# Fitting a nanobody to a helix-turn-helix protein

A surface that mixes oily and polar groups poses a chemical problem: a binder must cover the hydrocarbon without stripping water from polar atoms that then find no partner. The site on this target, a helix-turn-helix protein from Bacillota, was such a mixture, with phenylalanine, valine and isoleucine lying among threonines and charged residues.

Target sequence, possibly one domain of the protein: MYTKRELTPFGVAVKKALIDRRMTQQELARRIGTSRQYLDLILFGQRAGTQYVTRIIKALDLRIEDNEKTA

Starting nanobody: QVQLVESGGGSVQAGGSLRLSCAASGRTSGLVQMAWFRQAPGKERENVAVILKLYDTTYYAESVKGRFTISRDNAKNTVYLQMNSLKPEDTAVYYCAAEDINGVSTSPDDEFAYWGQGTQVTVSS

Backbone model:
């Protein structure tokens, strides 16, 4: 079964961070208080997931330093 | 700690376009997402569009998809909502909202700690 969904740019960043930290998507979902399935919807842009964005950033220690270098 | 000021609202005929702006000031470096909401008379406030600071990832409500575009300029402190093909049902007060990574603890049940005062958009037939 093939699906035609794409990760959002945020979703790509999250997937890369999971690999770097050797953390599963299921483990991330548990840390932020949601299901693996709902987190998947967020990463593929099917849900905004606004209540979880900050939790994801904090859980993966994502930094926006690259976005600040041009200002 | 963050102040949001909307502008660009007004009256337009159906089929027209408007561009809303939301200027953020104060301690804006910690902002992680910004969004537009709207509230029509007698209705509940609804999310219209969201933009994440990381990689400018966007989300749109189904009712505006393909007609509205949320964007952020290189100045990093202003978010826009380009509204095309406007319909009378788009008439509402539009609010800008923002969430800060450091301010989340003050609003655990609400993902947006900061709100603007709103700007009126009226679309006539």

All structures and outcomes here were computed, so they describe the predicted quality of an interface that no experiment has checked.

Numbering is sequential along each chain and follows no antibody scheme. Residues belong to the nanobody unless marked as the target's. Initially, all three binding loops made contact: CDR1 lay against target Thr50, Val53 and Ile57, CDR2 surrounded target Phe10, and CDR3 followed the target helix from Thr50 to Lys58.

## Variant 1

The first replacements were p.Tyr55Gly in CDR2 and p.Asp109Gly in CDR3. Tyr55 had rested on target Pro9 and Ala13, while Asp109 had no lasting contact.

Predicted affinity increased greatly over the start, and both glycines were carried forward. Gly55 only grazed target Pro9, but Leu54 now reached target Ala13, Val32 met target Val53, and Glu99 hydrogen-bonded to target Thr54. Removing the ring may have let the loops settle closer, although the two replacements were not tested separately.

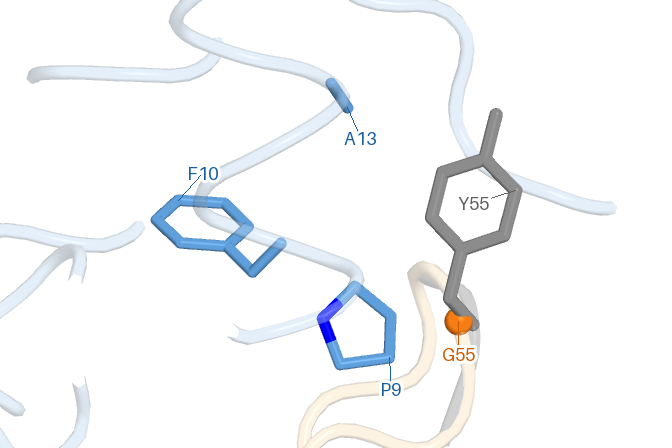
The p.Tyr55Gly site, with the old side chain gray, the new residue orange, and target Pro9, Phe10 and Ala13 blue. Here and below, any dashes link polar atoms that lie close in one sampled model; the text follows the consensus of the predictions, so the two can differ.

## Variant 2

In CDR3, p.Glu99Leu and p.Glu111Lys replaced two acids. Glu99 had hydrogen-bonded to target Thr54, and Glu111 to target Thr50 and the backbone of target Gln51.

The pair decreased predicted affinity and was dropped. Leu99 lay against target Thr54 without the hydrogen bond, Lys111 made no stable contact, and Val32 and Gln33 both lost target Val53. The disturbance apparently spread into CDR1.

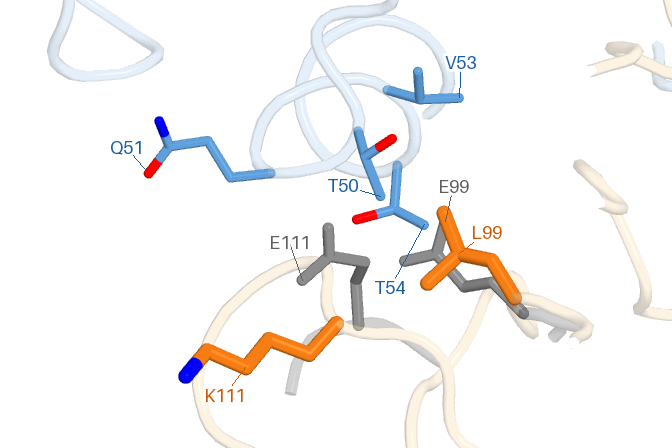
Replacements p.Glu111Lys and p.Glu99Leu with target Thr50, Gln51, Val53 and Thr54.

## Variant 3

This variant combined p.Gly30Leu in CDR1 with p.Pro108Arg in CDR3. Gly30 had no regular partner, and Pro108 only brushed target Gln51.

Predicted affinity decreased, so neither was kept. Neither new side chain engaged the target, and Val32 lost target Val53. Because glycine and proline strongly influence backbone geometry, altered loop shape was a plausible cause.

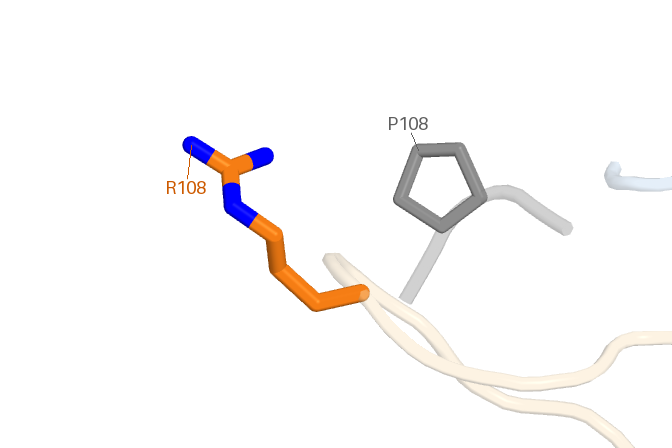
The p.Pro108Arg site, with the old binder laid onto the new pose and no target residue near enough to draw.

## Variant 4

Here p.Thr57Ser in CDR2 joined p.Asp100Val, p.Ile101Val and p.Pro108Ile in CDR3. Thr57 had covered target Thr8, Pro9 and Phe10, hydrogen-bonding to the last one's backbone, and Ile101 had covered target Ile57, Lys58 and Ile64. The other two made only glancing contact.

A large decrease in predicted affinity ruled out the set. No reliable pose emerged. Taking a carbon from each of two well-packed side chains may have loosened the fit.

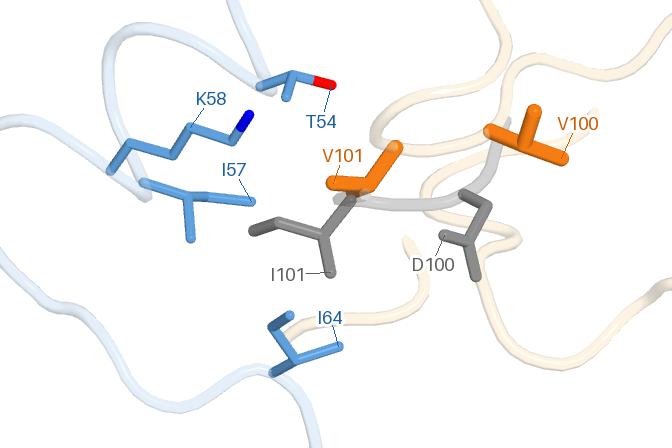
Replacements p.Ile101Val and p.Asp100Val with target Thr54, Ile57, Lys58 and Ile64.

## Variant 5

Replacements p.Ser29Arg, p.Leu54Ile, p.Gly55Ser and p.Glu111Asp spanned all three loops. Leu54 had touched target Phe10, Ala13 and Leu62, and Glu111 target Thr50 and Gln51. Ser29 and Gly55 had hardly reached the target.

Predicted affinity decreased sharply, and all four were discarded. Yet Arg29 formed a salt bridge with target Glu68, Ser55 hydrogen-bonded to the backbone of target Phe10, and Ile54 met target Ile57, Leu62 and Ile64. These gains may have been outweighed as the shorter Asp111 nearly lost contact, Val32 left target Val53, and Thr57 left target Pro9.

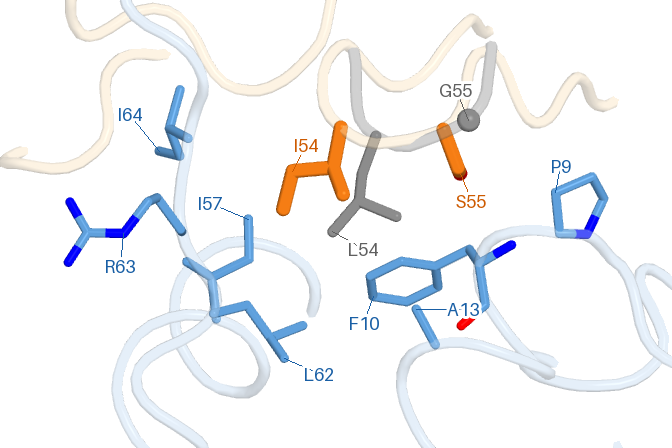
Replacements p.Leu54Ile and p.Gly55Ser with target Pro9, Phe10, Ala13, Ile57, Leu62 and Ile64.

## Variant 6

Next came p.Ser29Asn and p.Glu111Leu. Ser29 had skimmed target Ile64, while Glu111 had hydrogen-bonded to target Thr50 and Gln51.

The pair was set aside after a large decrease in predicted affinity. Asn29 remained marginal, and Leu111 touched the same residues as the glutamate, without hydrogen bonds. Leucine may have fitted this polar spot poorly, but the contacts alone did not explain so large an effect.

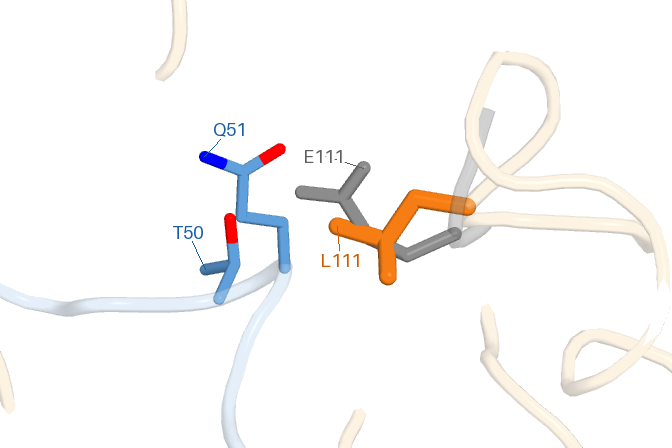
Replacement p.Glu111Leu beside target Thr50 and Gln51.

## Variant 7

This variant paired p.Gln33Pro in CDR1 with p.Ile101Asn. Gln33 had hydrogen-bonded to the backbone of target Thr50 and touched target Val53. Ile101 had lain against target Ile57, Lys58 and Ile64.

Predicted affinity decreased steeply, and neither was retained. The complex could not be modelled with confidence. Proline lacks glutamine's hydrogen-bonding amide, and asparagine brings polar atoms to an oily patch, so either could have been responsible.

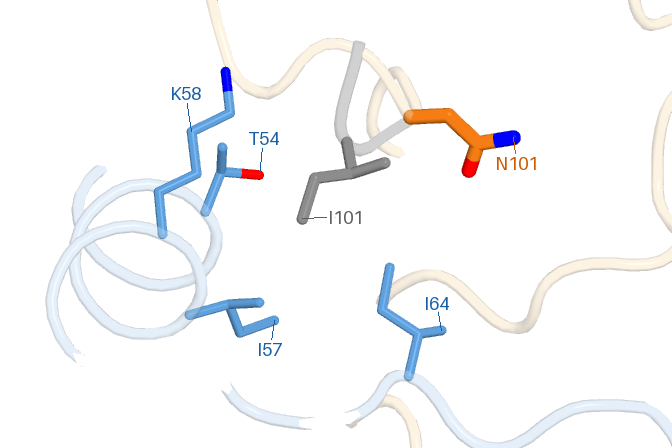
Replacement p.Ile101Asn laid onto the earlier pose, with target Thr54, Ile57, Lys58 and Ile64.

## Variant 8

In CDR2, p.Lys53Arg accompanied the CDR3 replacements p.Val104Thr, p.Thr106Ser and p.Ala113Gly. Lys53 had touched target Ile64 and Asp66 and hydrogen-bonded to the backbone of target Glu65. The others had no persistent contact at this stage.

Predicted affinity increased, making this the best design so far, and all four were carried forward. Arg53 kept only target Ile64, and the other three still had no partners, so the contacts did not explain the gain.

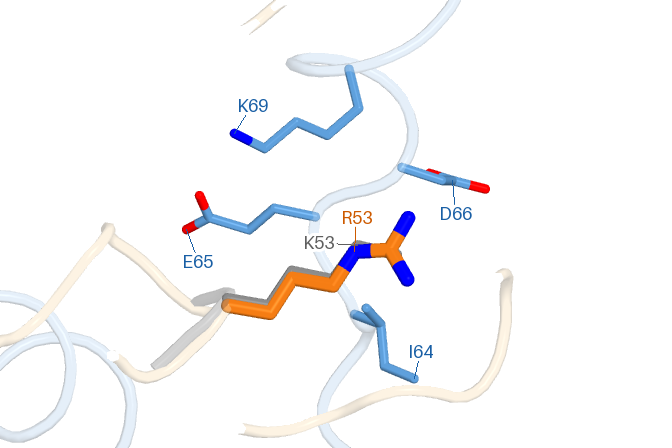
Replacement p.Lys53Arg with target Ile64, Glu65, Asp66 and Lys69.

## Variant 9

Four contact residues changed through p.Leu52Met, p.Leu54Lys, p.Tyr59Lys and p.Ile101Gln. Both CDR2 leucines had pressed against target Phe10, Tyr59 against target Arg47 and Ala48, and Ile101 against target Ile57 and Lys58.

The result was a large decrease in predicted affinity, and the set was dropped. No dependable pose was found. The cost of burying charged or polar groups in place of hydrophobic ones was a likely reason.

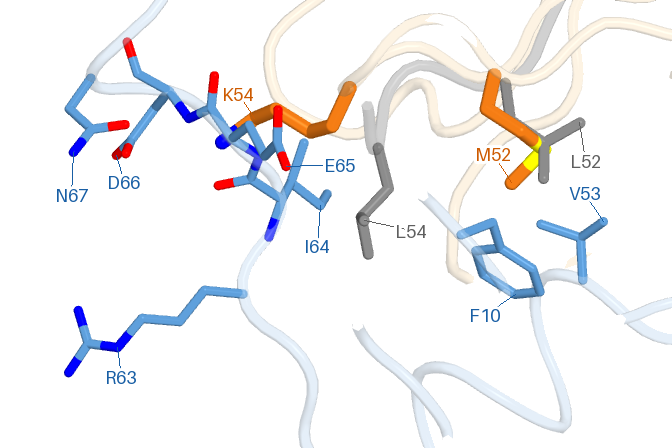
Replacements p.Leu54Lys and p.Leu52Met laid onto the earlier pose, with target Phe10, Val53 and Arg63 through Asn67.

## Variant 10

CDR3 received p.Asp100Glu and p.Glu111Arg. Asp100 had grazed target Thr54, and Glu111 had sat against target Thr50 and Gln51.

Predicted affinity decreased greatly, leaving the best design so far unchanged. The binder's placement was uncertain. Together with the earlier lysine, this suggested that long, positive side chains suited position 111 poorly, though neither was tested alone.

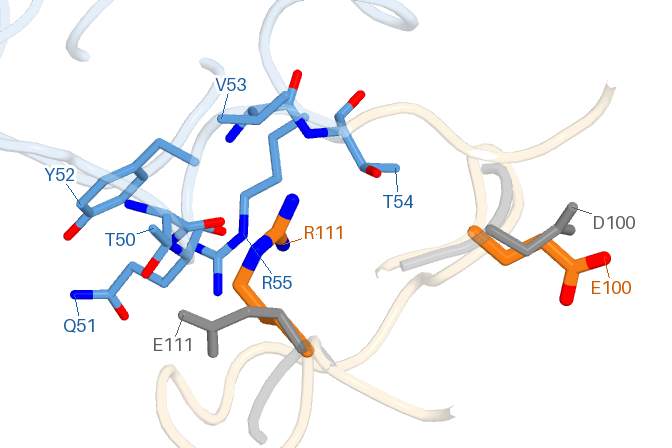
Replacements p.Glu111Arg and p.Asp100Glu laid onto the earlier pose, with target Thr50 through Arg55.

## Variant 11

The same acids, one near target Thr54 and the other on target Thr50 and Gln51, underwent p.Asp100Val and p.Glu111Ile.

Again predicted affinity decreased sharply, and both were discarded. There was no trustworthy pose to inspect. Valine and isoleucine branch close to the backbone, which might have distorted CDR3.

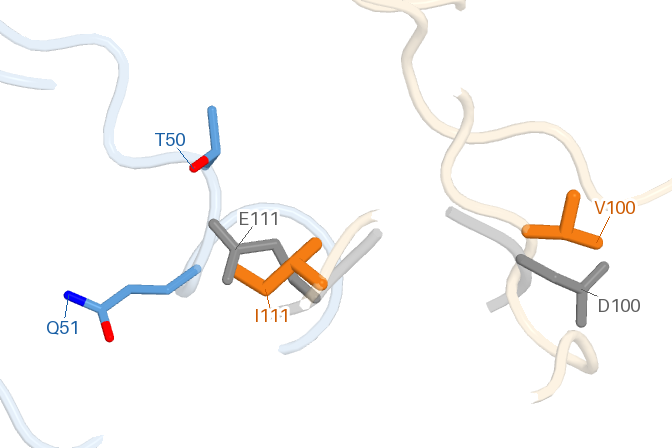
Replacements p.Glu111Ile and p.Asp100Val with target Thr50 and Gln51.

## Variant 12

Within CDR2, p.Gly55Arg came with p.Tyr59Ile. Gly55 had lightly touched target Pro9 and Glu65, while Tyr59 had rested on target Arg47 and Ala48.

A steep decrease in predicted affinity excluded the pair. The pose was unresolved. Arginine may have crowded the space left by glycine, or isoleucine may have been a poor substitute for a flat ring.

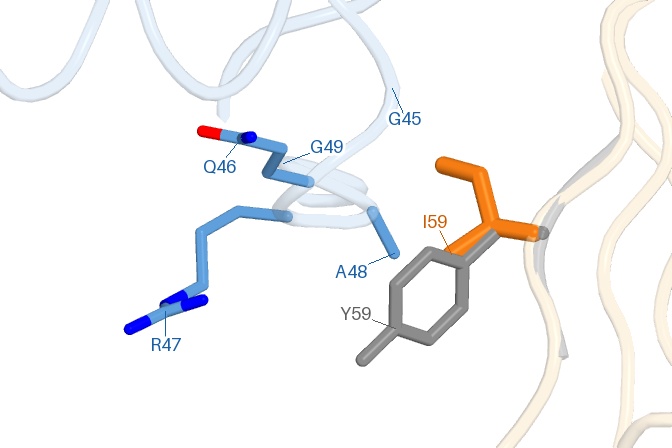
Replacement p.Tyr59Ile laid onto the earlier pose, with target Gly45 through Gly49.

## Variant 13

This variant combined p.Leu31His and p.Val32Ala in CDR1 with p.Leu54Phe and p.Tyr59Ile. Leu31 had brushed target Ile64, and Val32 had contacted target Val53, Ile57 and Ile64. Leu54 had met target Phe10, Ala13 and Leu62, and Tyr59 target Arg47 and Ala48.

Predicted affinity decreased greatly, and none was kept. No convincing complex emerged. Alanine could have left a gap while phenylalanine overfilled its space, since hydrophobic side chains must also match in shape.

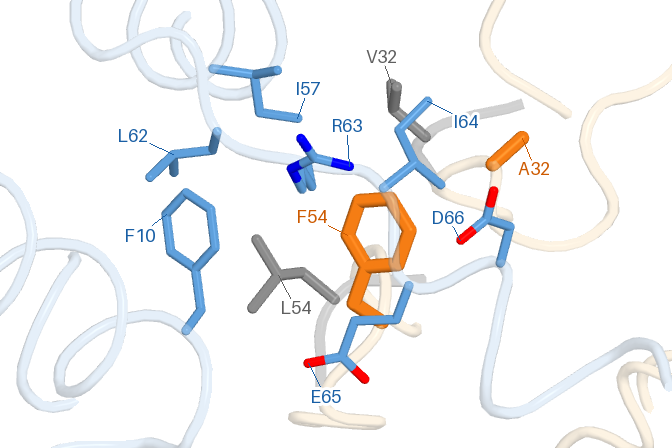
Replacements p.Leu54Phe and p.Val32Ala laid onto the earlier pose, with target Phe10, Ile57 and Leu62 through Asp66.

## Variant 14

The replacements were p.Gln33Glu and p.Ile101Trp. Gln33 had hydrogen-bonded to the backbone of target Thr50, and Ile101 had leaned on target Ile57 and Lys58.

Both were dropped because predicted affinity decreased sharply. The nanobody could not be placed reliably. Glutamate cannot donate a hydrogen bond as glutamine can, and tryptophan is much bulkier than isoleucine, so either may have spoiled the fit.

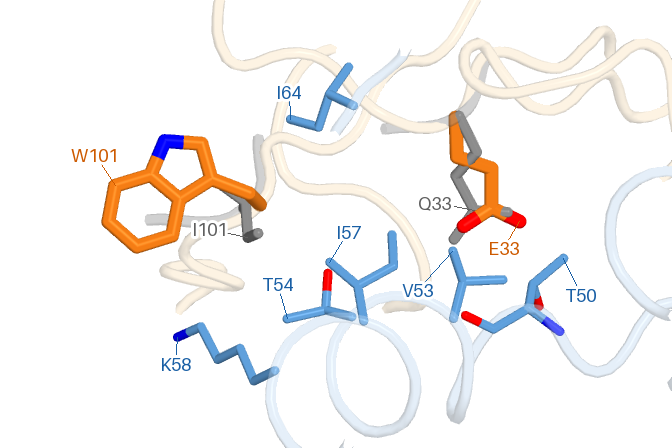
Replacements p.Ile101Trp and p.Gln33Glu laid onto the earlier pose, with target Thr50, Val53, Thr54, Ile57, Lys58 and Ile64.

## Variant 15

Two CDR2 neighbours changed through p.Arg53Glu and p.Leu54Phe. Arg53 had touched target Ile64, and Leu54 target Phe10, Ala13 and Leu62.

Predicted affinity showed another large decrease, and the pair was discarded. With no secure pose, the cause remained conjecture: Glu53 may have been repelled by target Glu65 and Asp66, or Phe54 may have been too large.

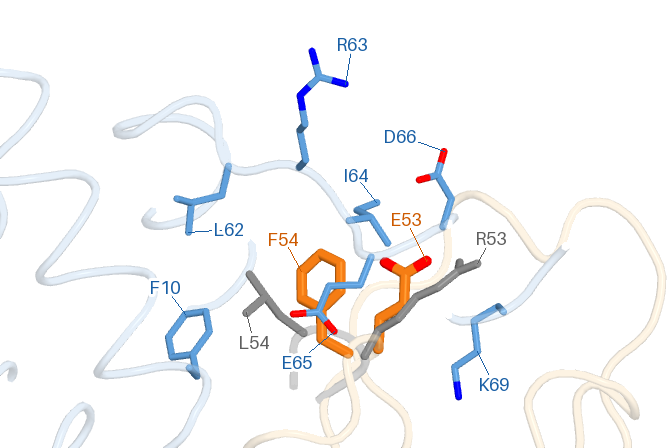
Replacements p.Leu54Phe and p.Arg53Glu laid onto the earlier pose, with target Phe10, Leu62 through Asp66, and Lys69.

## Variant 16

Here p.Leu52Phe added a ring and p.Tyr59Thr removed one. Leu52 had contacted target Phe10 and Val53, and Tyr59 target Arg47 and Ala48.

Predicted affinity decreased, so neither was retained. Phe52 kept both partners, whereas Thr59 reached only target Ala48. Lost packing against target Arg47 was the simplest explanation, although Phe52 could have contributed.

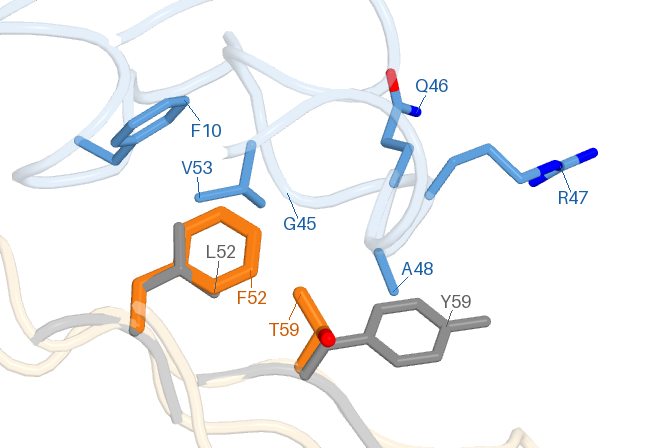
Replacements p.Tyr59Thr and p.Leu52Phe with target Phe10, Gly45 through Ala48, and Val53.

## Variant 17

This variant carried p.Ser29Thr, p.Leu54Tyr, p.Thr57Asn and p.Tyr59Phe. Ser29 had grazed target Ile64, Leu54 and Thr57 had both touched target Phe10 and its surroundings, and Tyr59 had covered target Arg47 and Ala48.

Predicted affinity decreased greatly, and the set was dropped. Thr29 stayed peripheral and Phe59 added target Gly45, but Tyr54 kept only target Phe10. Asn57 gained a hydrogen bond to target Thr8 while losing target Pro9 and the bond to the backbone of target Phe10. The losses at positions 54 and 57 probably mattered most.

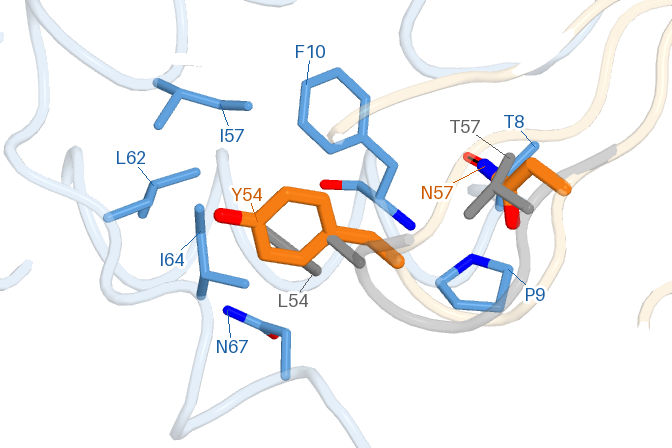
Replacements p.Leu54Tyr and p.Thr57Asn with target Thr8, Pro9, Phe10, Ile57, Leu62 and Ile64.

## Variant 18

Here p.Leu54Ile was paired with p.Glu111Pro. Leu54 had touched target Phe10, Ala13 and Leu62, and Glu111 had hydrogen-bonded to target Thr50 and Gln51.

Predicted affinity increased, and both were kept. Ile54 exchanged target Ala13 for target Ile57, while Pro111 lay against target Thr50 and Gln51 without hydrogen bonds. Isoleucine may have fitted the oily patch better, and proline may have stiffened CDR3. Neither could be credited alone, especially as Ile54 had also appeared in variant 5.

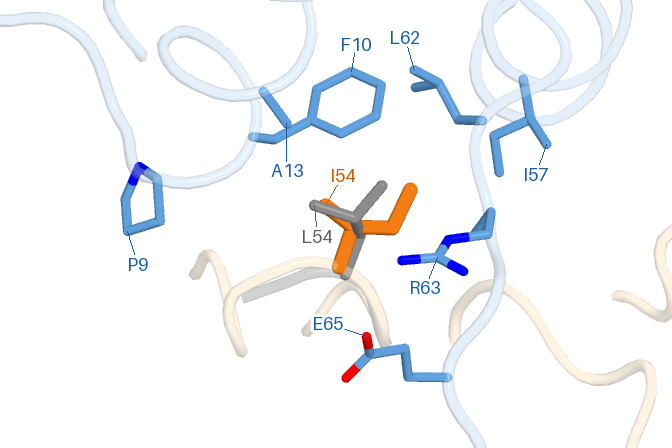
Replacement p.Leu54Ile with target Pro9, Phe10, Ala13, Ile57 and Leu62.

## What this target wants from a binder

Variant 18, which inherited the replacements of variants 1 and 8, was the best overall. Its interface was confidently modelled, and its predicted affinity was far above that of the start.

Final sequence: QVQLVESGGGSVQAGGSLRLSCAASGRTSGLVQMAWFRQAPGKERENVAVILRIGDTTYYAESVKGRFTISRDNAKNTVYLQMNSLKPEDTAVYYCAAEDINGTSSSPGDPFGYWGQGTQVTVSS

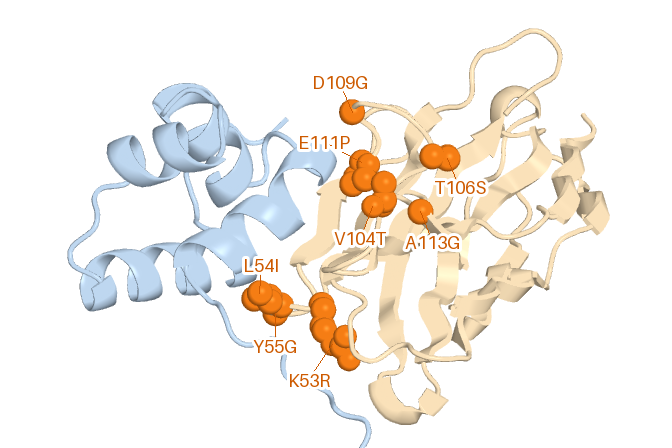
The final complex, with the target pale blue, the binder pale orange, and side chains that differ from the start shown as orange spheres.

The predictions favored medium-sized aliphatic side chains at the centre: Val32, Leu52, Ile54 and Ile101 together covered target Phe10, Val53, Ile57, Leu62 and Ile64. Around them, Gln33 and Thr57 hydrogen-bonded to the target backbone, Glu99 bonded to target Thr54, and Arg53 formed a salt bridge with target Asp66. Tyr59 laid a ring against target Arg47 and Ala48, while Val50 and Phe112 met target Thr50.

Glycine was favored at position 55, and glutamate or proline at 111, where hydrogen bonding appeared dispensable. Because replacements always came in groups, the lesson for any single position remained an inference. With that caution, the predictions favored avoiding aromatic or charged residues at 54, polar or oversized ones at 101, an acid at 53, a positive charge at 111, and loss of the ring at 59.